User: How does an antibody grip a mostly helical surface where acidic and basic side chains are interspersed with aromatic and aliphatic ones? Covering the nonpolar groups risks stripping water from the charges beside them. My target is a Staphylococcus N-acetyltransferase domain-containing protein.

Target sequence: MFEIVKNKDMLSECFYIRREVFVKEQGVPLENELDSFEEESIHIIGYDKNHVPFACARFRPYNNAAKVERVAILKPYRKDGYGKTMMHAIERFAKDKGYNQLVLNAQVQAQGFYEKLGYIQTGPVFIEENIDHIKMYKNI

Starting antibody Fv: VH: QVQLQQSGGGLVQPGGSMKIFCAASGFDFLLLQVDWVRQSPEKGLEWVAEITAAVAGGETYYAESVKGRFTITRDDSKSRMSLQMNSLRAEDTGIYYCSGQTLRGVYWGQGTTVTVSS VL: DIQLTQTPLSLPVSLGDQASISCRSSQSILELYLLFGIHWYLQKPGQSPKLLIYKVSERASGVPDRFSGSGSGTDFTLKISSVEAEDLGVYFCSQNVRHLTFGGGTKLEIK

Predicted starting complex, target first:
């Protein structure tokens, strides 16, 4: 089940997941993982059937779109279609907030996943945190 | 309440091996990240190794000073983790603590002394 | 690894004094990290470290309100508003945003 974060405990669960995925697994430097956009972002958390937090993301205003960032799923949960379910939940939440477009910077190895969900490449590959990325968008 | 009970330790000669244990109760061990932290007069508190919660993949990480010599494992059926220490050196001497981490706090075992001396 | 530097190494006080202990990290820890970040411990002789403050400013259960934590960026502080005898010991800061690292400790002792 995917929910909008409503309190400090839920937000701390998002940061736990991001720490495990981005800092520990991917090696993102600490100063680059958290930023000033945390407060203006709507955070999303996913719980499994036992209420274990396993996935998170955030979105924030970006021009006339919502920018989706910090999409993370704990390693044991990276099968079974949870990524698709989460992106659909984010699209629904952003639409309910009045957004008609999502934008994101996908890691290049995830480009195919987002394309199957209807996201379209816009622009060239670029490097962020020593990882190749590509900008993508979807009208919702 | 999370409680961490340690066992093992003692005197060992340089180049020797030892295994120490940490048993957890009062919390779902599958959700618990557990670390080994050692303390010596020279270096104070020093992180040694980590094993992530089972729900996070049970991944292991080691301080550079022990990598290749120490192995952390978890036995989820016994709610227990262990640290296998091989090729021990005098500088590995210290009090070894296991530490369990939750979102509401950190819990520590009582400590066990490992002495590496001729 | 994130290095933590504590000052002072020794802090002699009289009972009732205010005490202040500094922890500086080698990397910035954003203030929004209040849920993960700098923790403070007190260790008495023969005992394991006891958590006082977690996530920069949150008091652990049972910790008196004379203890407070603050800070942002690379600079973090533990304050004791009125030192009591039970507060004597060695204080450590630590971070848990990456693999645990610890400051070198500050001994709070009677002058």

Reply: In general, each covered charge needs a partner, and nonpolar groups need a close fit. All the structures and binding outcomes I describe are computed predictions, not measurements. H: and L: mark the binder's heavy and light chains, and target residues have no prefix. Numbering runs sequentially along each chain.

User: Is complex formation favoured or disfavoured by L:Tyr33 to Leu, in CDR-L1?

Reply: Favoured, according to the prediction. The tyrosine rests against target Leu30 and Leu34, whereas the leucine finds no consistent partner, so the contacts don't explain the gain. This design becomes the parent, the best so far, on which the next substitution is made.

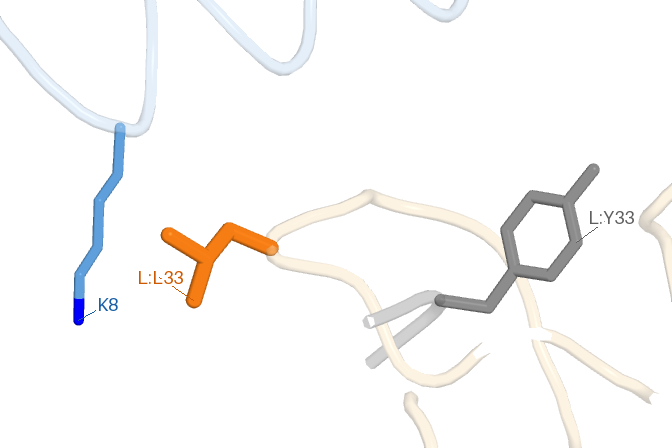
L:Tyr33 to Leu near target Lys8, with the old binder laid onto the new pose, the old side chain gray, the new one orange and the target blue. Each close-up shows one of several predicted models, with close polar atoms joined by dashes; a bond that most other predictions lack is treated as absent in the text.

User: Is H:Ala53 to Ser, in CDR-H2, something I'd regret ordering?

Reply: Probably; predicted binding gets far worse. The alanine only grazes target Tyr16, yet with serine the complex has no reliable arrangement. The added hydroxyl may be left without a hydrogen-bond partner.

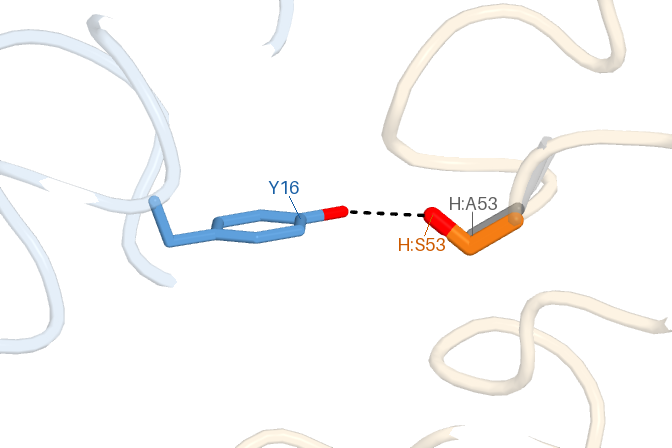
H:Ala53 to Ser beside target Tyr16.

User: Does H:Arg104 to Tyr, in CDR-H3, make the design bind more or less avidly than the parent?

Reply: About equally avidly, as modelled. Neither side chain keeps a steady hold on the target, which may be why trading a charge for a ring matters little here. Arginine stays.

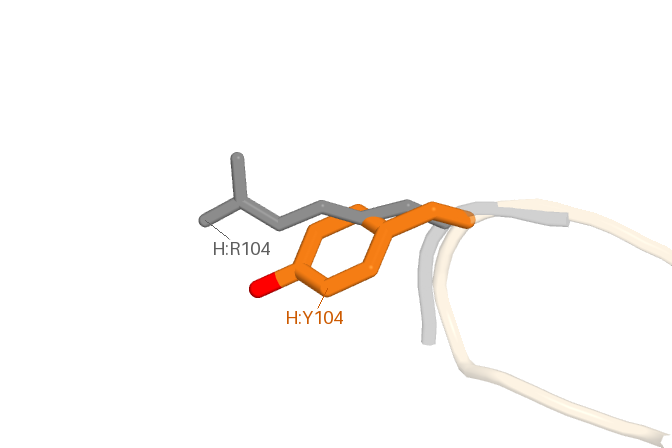
H:Arg104 to Tyr, with no target residue close enough to draw.

User: How does H:Ala56 to Val, in CDR-H2, compare with the parent in affinity?

Reply: Its predicted affinity falls far short. Alanine lies against target Glu20, while the valine design cannot be placed with confidence. I infer that the spot accommodates one methyl but not a branched side chain.

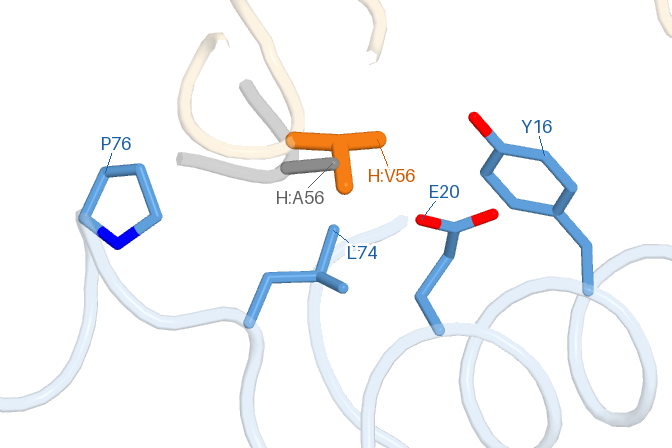
H:Ala56 to Val among target Tyr16, Glu20, Leu74 and Pro76.

User: Does L:Leu30 to Met, in CDR-L1, compromise binding?

Reply: No, it is expected to roughly match the parent. Both side chains lean on target Leu34, suggesting that either nonpolar shape serves. The parent keeps its leucine.

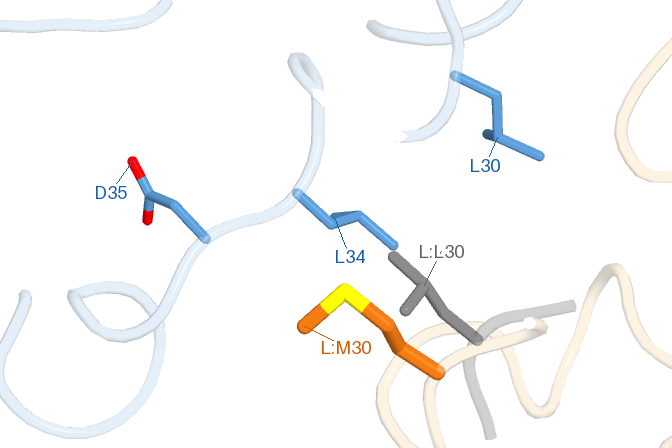
L:Leu30 to Met with target Leu30, Leu34 and Asp35.

User: Does L:Phe36 to Arg, in the same loop, favour or disfavour the complex?

Reply: It strongly disfavours the predicted complex. In the parent, the ring sits against target Phe15 and Arg19; with arginine, no dependable binding mode emerges. Losing aromatic packing and bringing a positive charge toward Arg19 are both plausible causes.

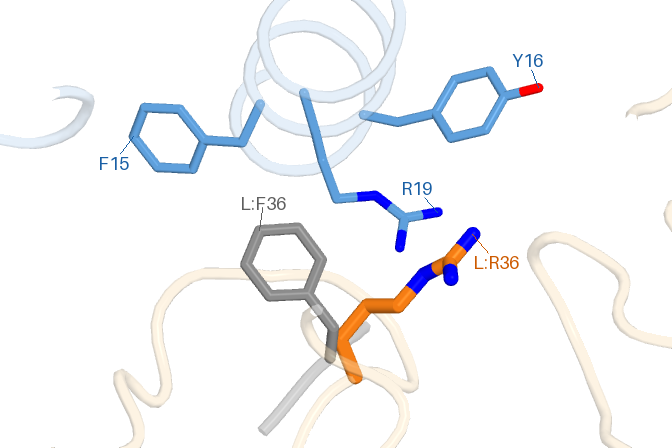
L:Phe36 to Arg with target Phe15, Tyr16 and Arg19.

User: Would I regret ordering H:Ala56 to Asn?

Reply: Probably; computed binding is much poorer. The alanine's fit against target Glu20 gives way to an uncertain complex. An amide could in principle hydrogen-bond to glutamate, but asparagine fares like valine, which points to size.

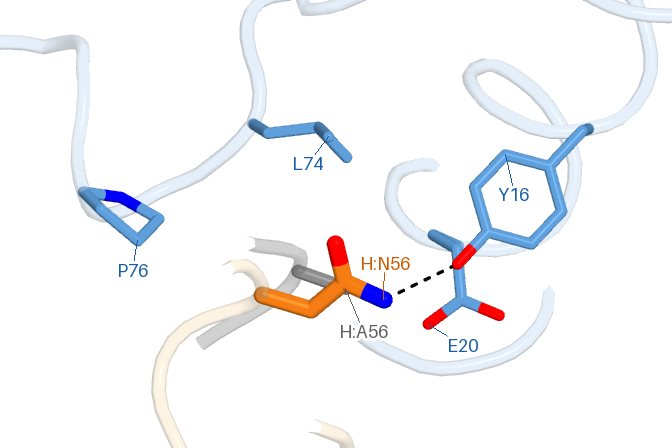
H:Ala56 to Asn among target Tyr16, Glu20, Leu74 and Pro76.

User: Does the design with H:Ala56 to Leu bind more or less avidly?

Reply: Far less avidly, by prediction. Where alanine meets target Glu20, leucine leaves the antibody with no convincing placement. Polar and nonpolar replacements share this result and all are larger than alanine, so crowding is the simplest inference.

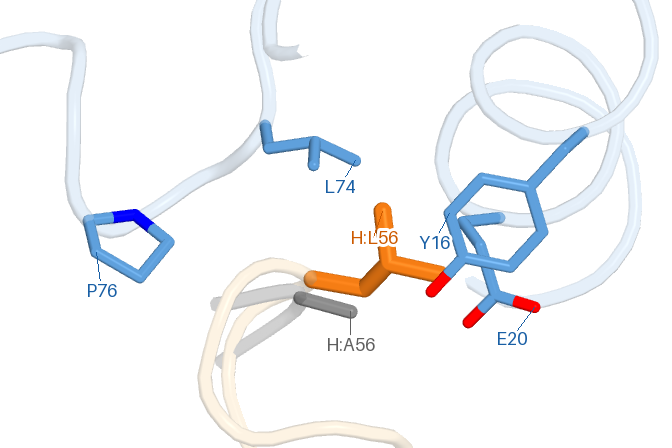
H:Ala56 to Leu, laid onto the earlier design's pose, with target Tyr16, Glu20, Leu74 and Pro76.

User: How does H:Ala53 to Lys compare with the parent?

Reply: It falls far below it in modelled affinity. Alanine brushes target Tyr16, but the lysine design has no well-defined pose. Serine and lysine both add bulk and polarity, so either property could be responsible. A light contact need not mean a tolerant position.

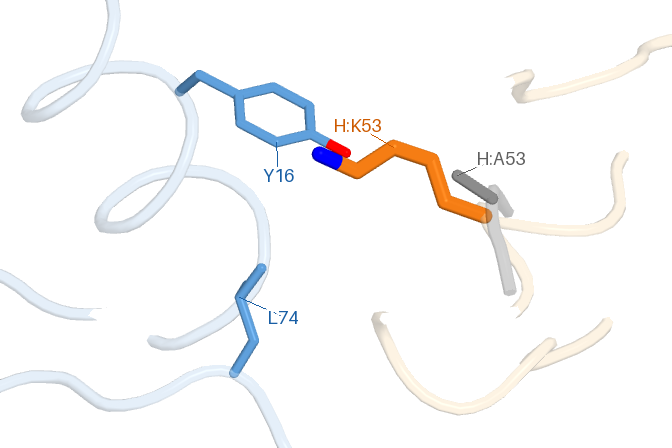
H:Ala53 to Lys, laid onto the earlier design's pose, with target Tyr16 and Leu74.

User: Does H:Leu31 to Glu, in CDR-H1, compromise binding?

Reply: No, it's a predicted improvement. Leucine packs against Val52 in a target loop, and glutamate only skims it. A carboxylate might suit a partly exposed position, but the looser contact doesn't itself explain the gain. The new parent carries H:Glu31 along with L:Leu33.

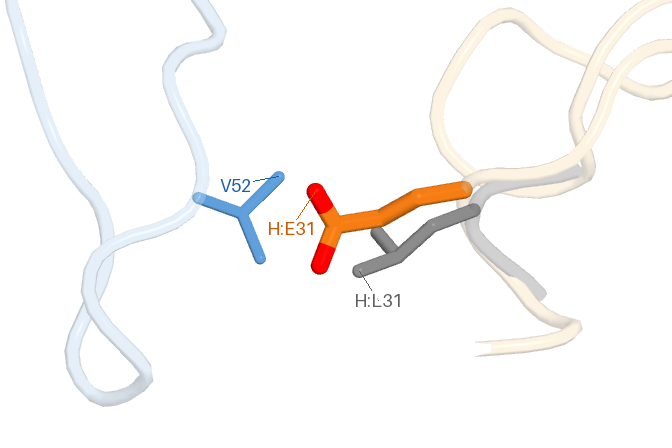
H:Leu31 to Glu beside target Val52.

User: Is complex formation favoured or disfavoured by the reversal, L:Leu33 to Tyr?

Reply: Disfavoured, as computed. In this parent the leucine touches target Leu34. Tyrosine instead hydrogen-bonds to target Lys8 and lies against both Lys8 and Phe15, while the neighbouring L:Leu34 also reaches Lys8. These added contacts don't account for the decline, but the result agrees with the earlier preference for leucine, which stays.

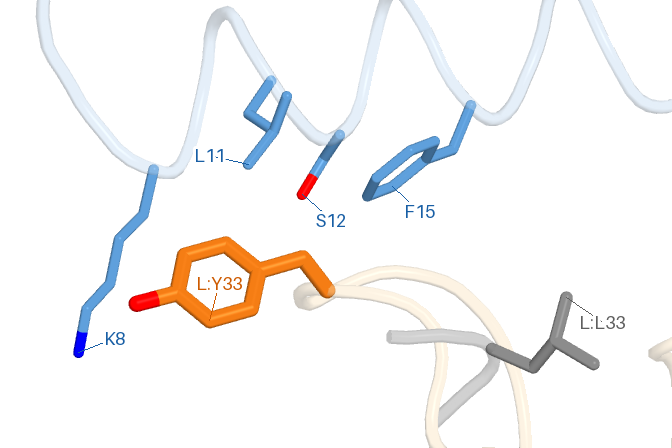
L:Leu33 to Tyr, the old binder laid onto the new pose, with target Lys8, Leu11, Ser12 and Phe15.

User: On this parent, is H:Arg104 to Tyr an order I'd regret?

Reply: Probably; binding is now expected to worsen. Arginine still has no regular partner, and tyrosine just reaches target Glu13. Losing a positive charge near that acid might matter, though the contacts don't show why the same substitution is neutral on the earlier parent. Arginine is retained.

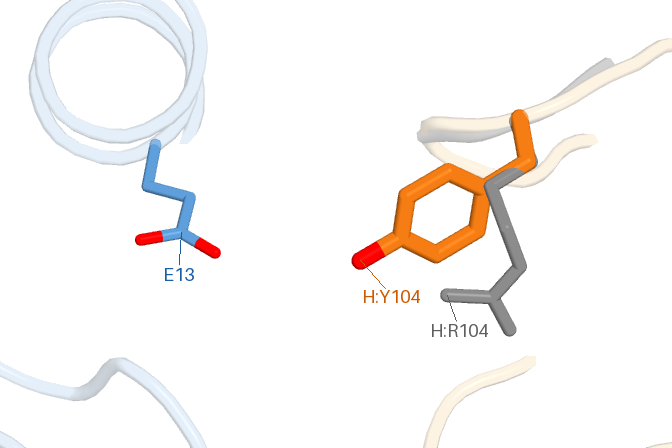
H:Arg104 to Tyr near target Glu13.

User: With H:Leu103 to Thr, in CDR-H3, is binding more or less avid?

Reply: Less avid, in the prediction. Both residues contact target Tyr16, but the shorter, more polar threonine probably covers its ring less well. The parent is unchanged.

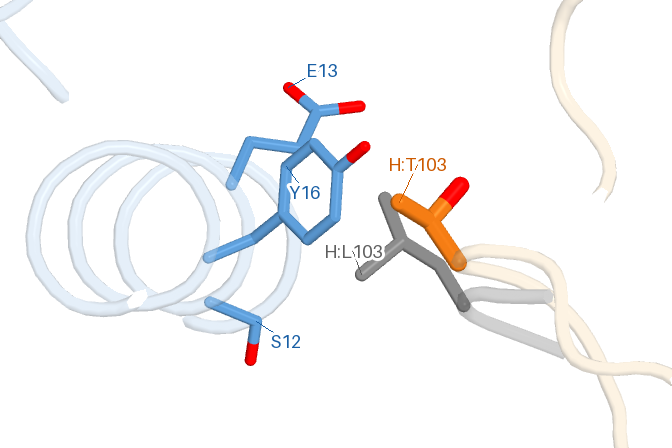
H:Leu103 to Thr with target Ser12, Glu13 and Tyr16.

User: How does H:Val55 to Thr, in CDR-H2, compare in affinity?

Reply: It is predicted to outperform the parent. Threonine keeps valine's branched shape and its contact with target Val52, and H:Glu31 now settles against Val52 too. Exchanging a methyl for a hydroxyl may suit a partly solvated spot while preserving the fit. This design becomes the parent.

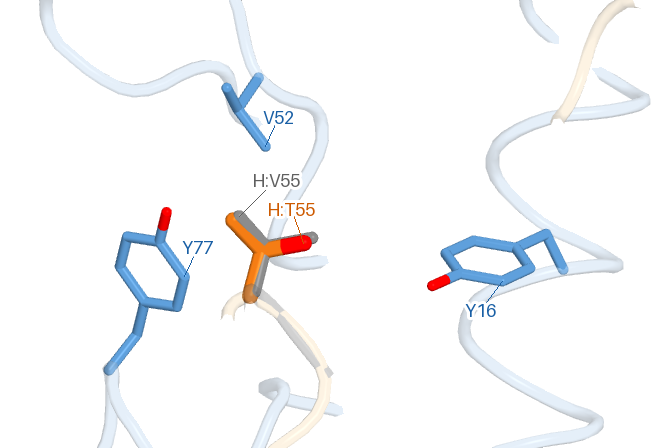
H:Val55 to Thr with target Tyr16, Val52 and Tyr77.

User: Does H:Leu103 to Thr compromise binding relative to this new parent?

Reply: Yes, it compromises modelled binding. Leucine here spans target Glu13 and Tyr16, whereas threonine keeps only Tyr16, and H:Ala56 loses its contact with target Glu20. On both parents, the longer nonpolar side chain seems to seat the antibody better, so leucine stays.

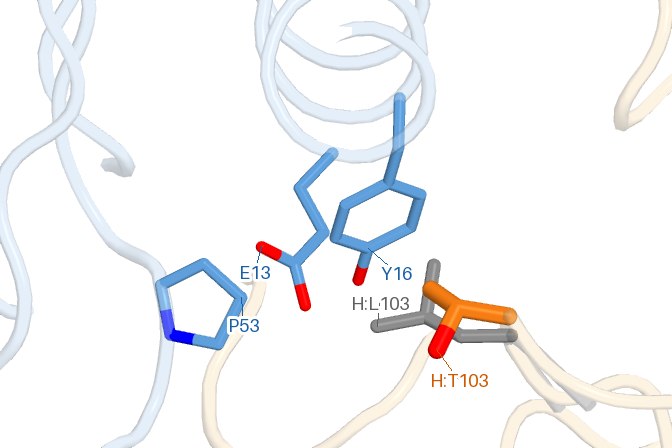
H:Leu103 to Thr with target Glu13, Tyr16 and Pro53.

User: Which design is best overall?

Reply: The one combining L:Tyr33 to Leu, H:Leu31 to Glu and H:Val55 to Thr. Its predicted binding is far better than that of the starting design, and its interface is modelled with confidence.

Final sequence: VH: QVQLQQSGGGLVQPGGSMKIFCAASGFDFLELQVDWVRQSPEKGLEWVAEITAATAGGETYYAESVKGRFTITRDDSKSRMSLQMNSLRAEDTGIYYCSGQTLRGVYWGQGTTVTVSS VL: DIQLTQTPLSLPVSLGDQASISCRSSQSILELLLLFGIHWYLQKPGQSPKLLIYKVSERASGVPDRFSGSGSGTDFTLKISSVEAEDLGVYFCSQNVRHLTFGGGTKLEIK

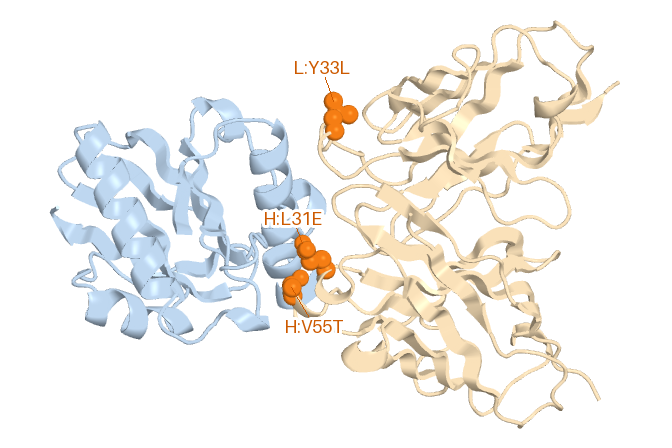
The whole final complex, with the target pale blue, the binder pale orange and the side chains that differ from the start as orange spheres.

User: What does this target want from a binder?

Reply: The predictions favour nonpolar side chains against its helical surface. In the final design, H:Leu103 covers target Glu13 and Tyr16, and the ring of L:Phe36 meets Tyr16 and Arg19. L:Leu34, L:Leu35 and L:Val97 rest on target Phe15, Ser12 and Leu30, respectively.

The target's basic residues have polar partners. Lys24 forms a salt bridge with H:Glu50, hydrogen-bonds to H:Gln33 and lies against H:Tyr61. Lys75 pairs with H:Glu59, and a backbone hydrogen bond links L:Asn96 to Arg19. These interactions appear in both the starting and final designs, though no substitution tests them.

Beside target Val52, the predictions prefer polar H:Glu31 and H:Thr55 to their nonpolar predecessors, and in CDR-L1 they prefer L:Leu33 to tyrosine. They argue against shortening H:Leu103 to threonine and find no benefit in replacing H:Arg104 with tyrosine. Most strongly, they favour keeping H:Ala53 and H:Ala56 small and nonpolar, and avoiding arginine in place of L:Phe36.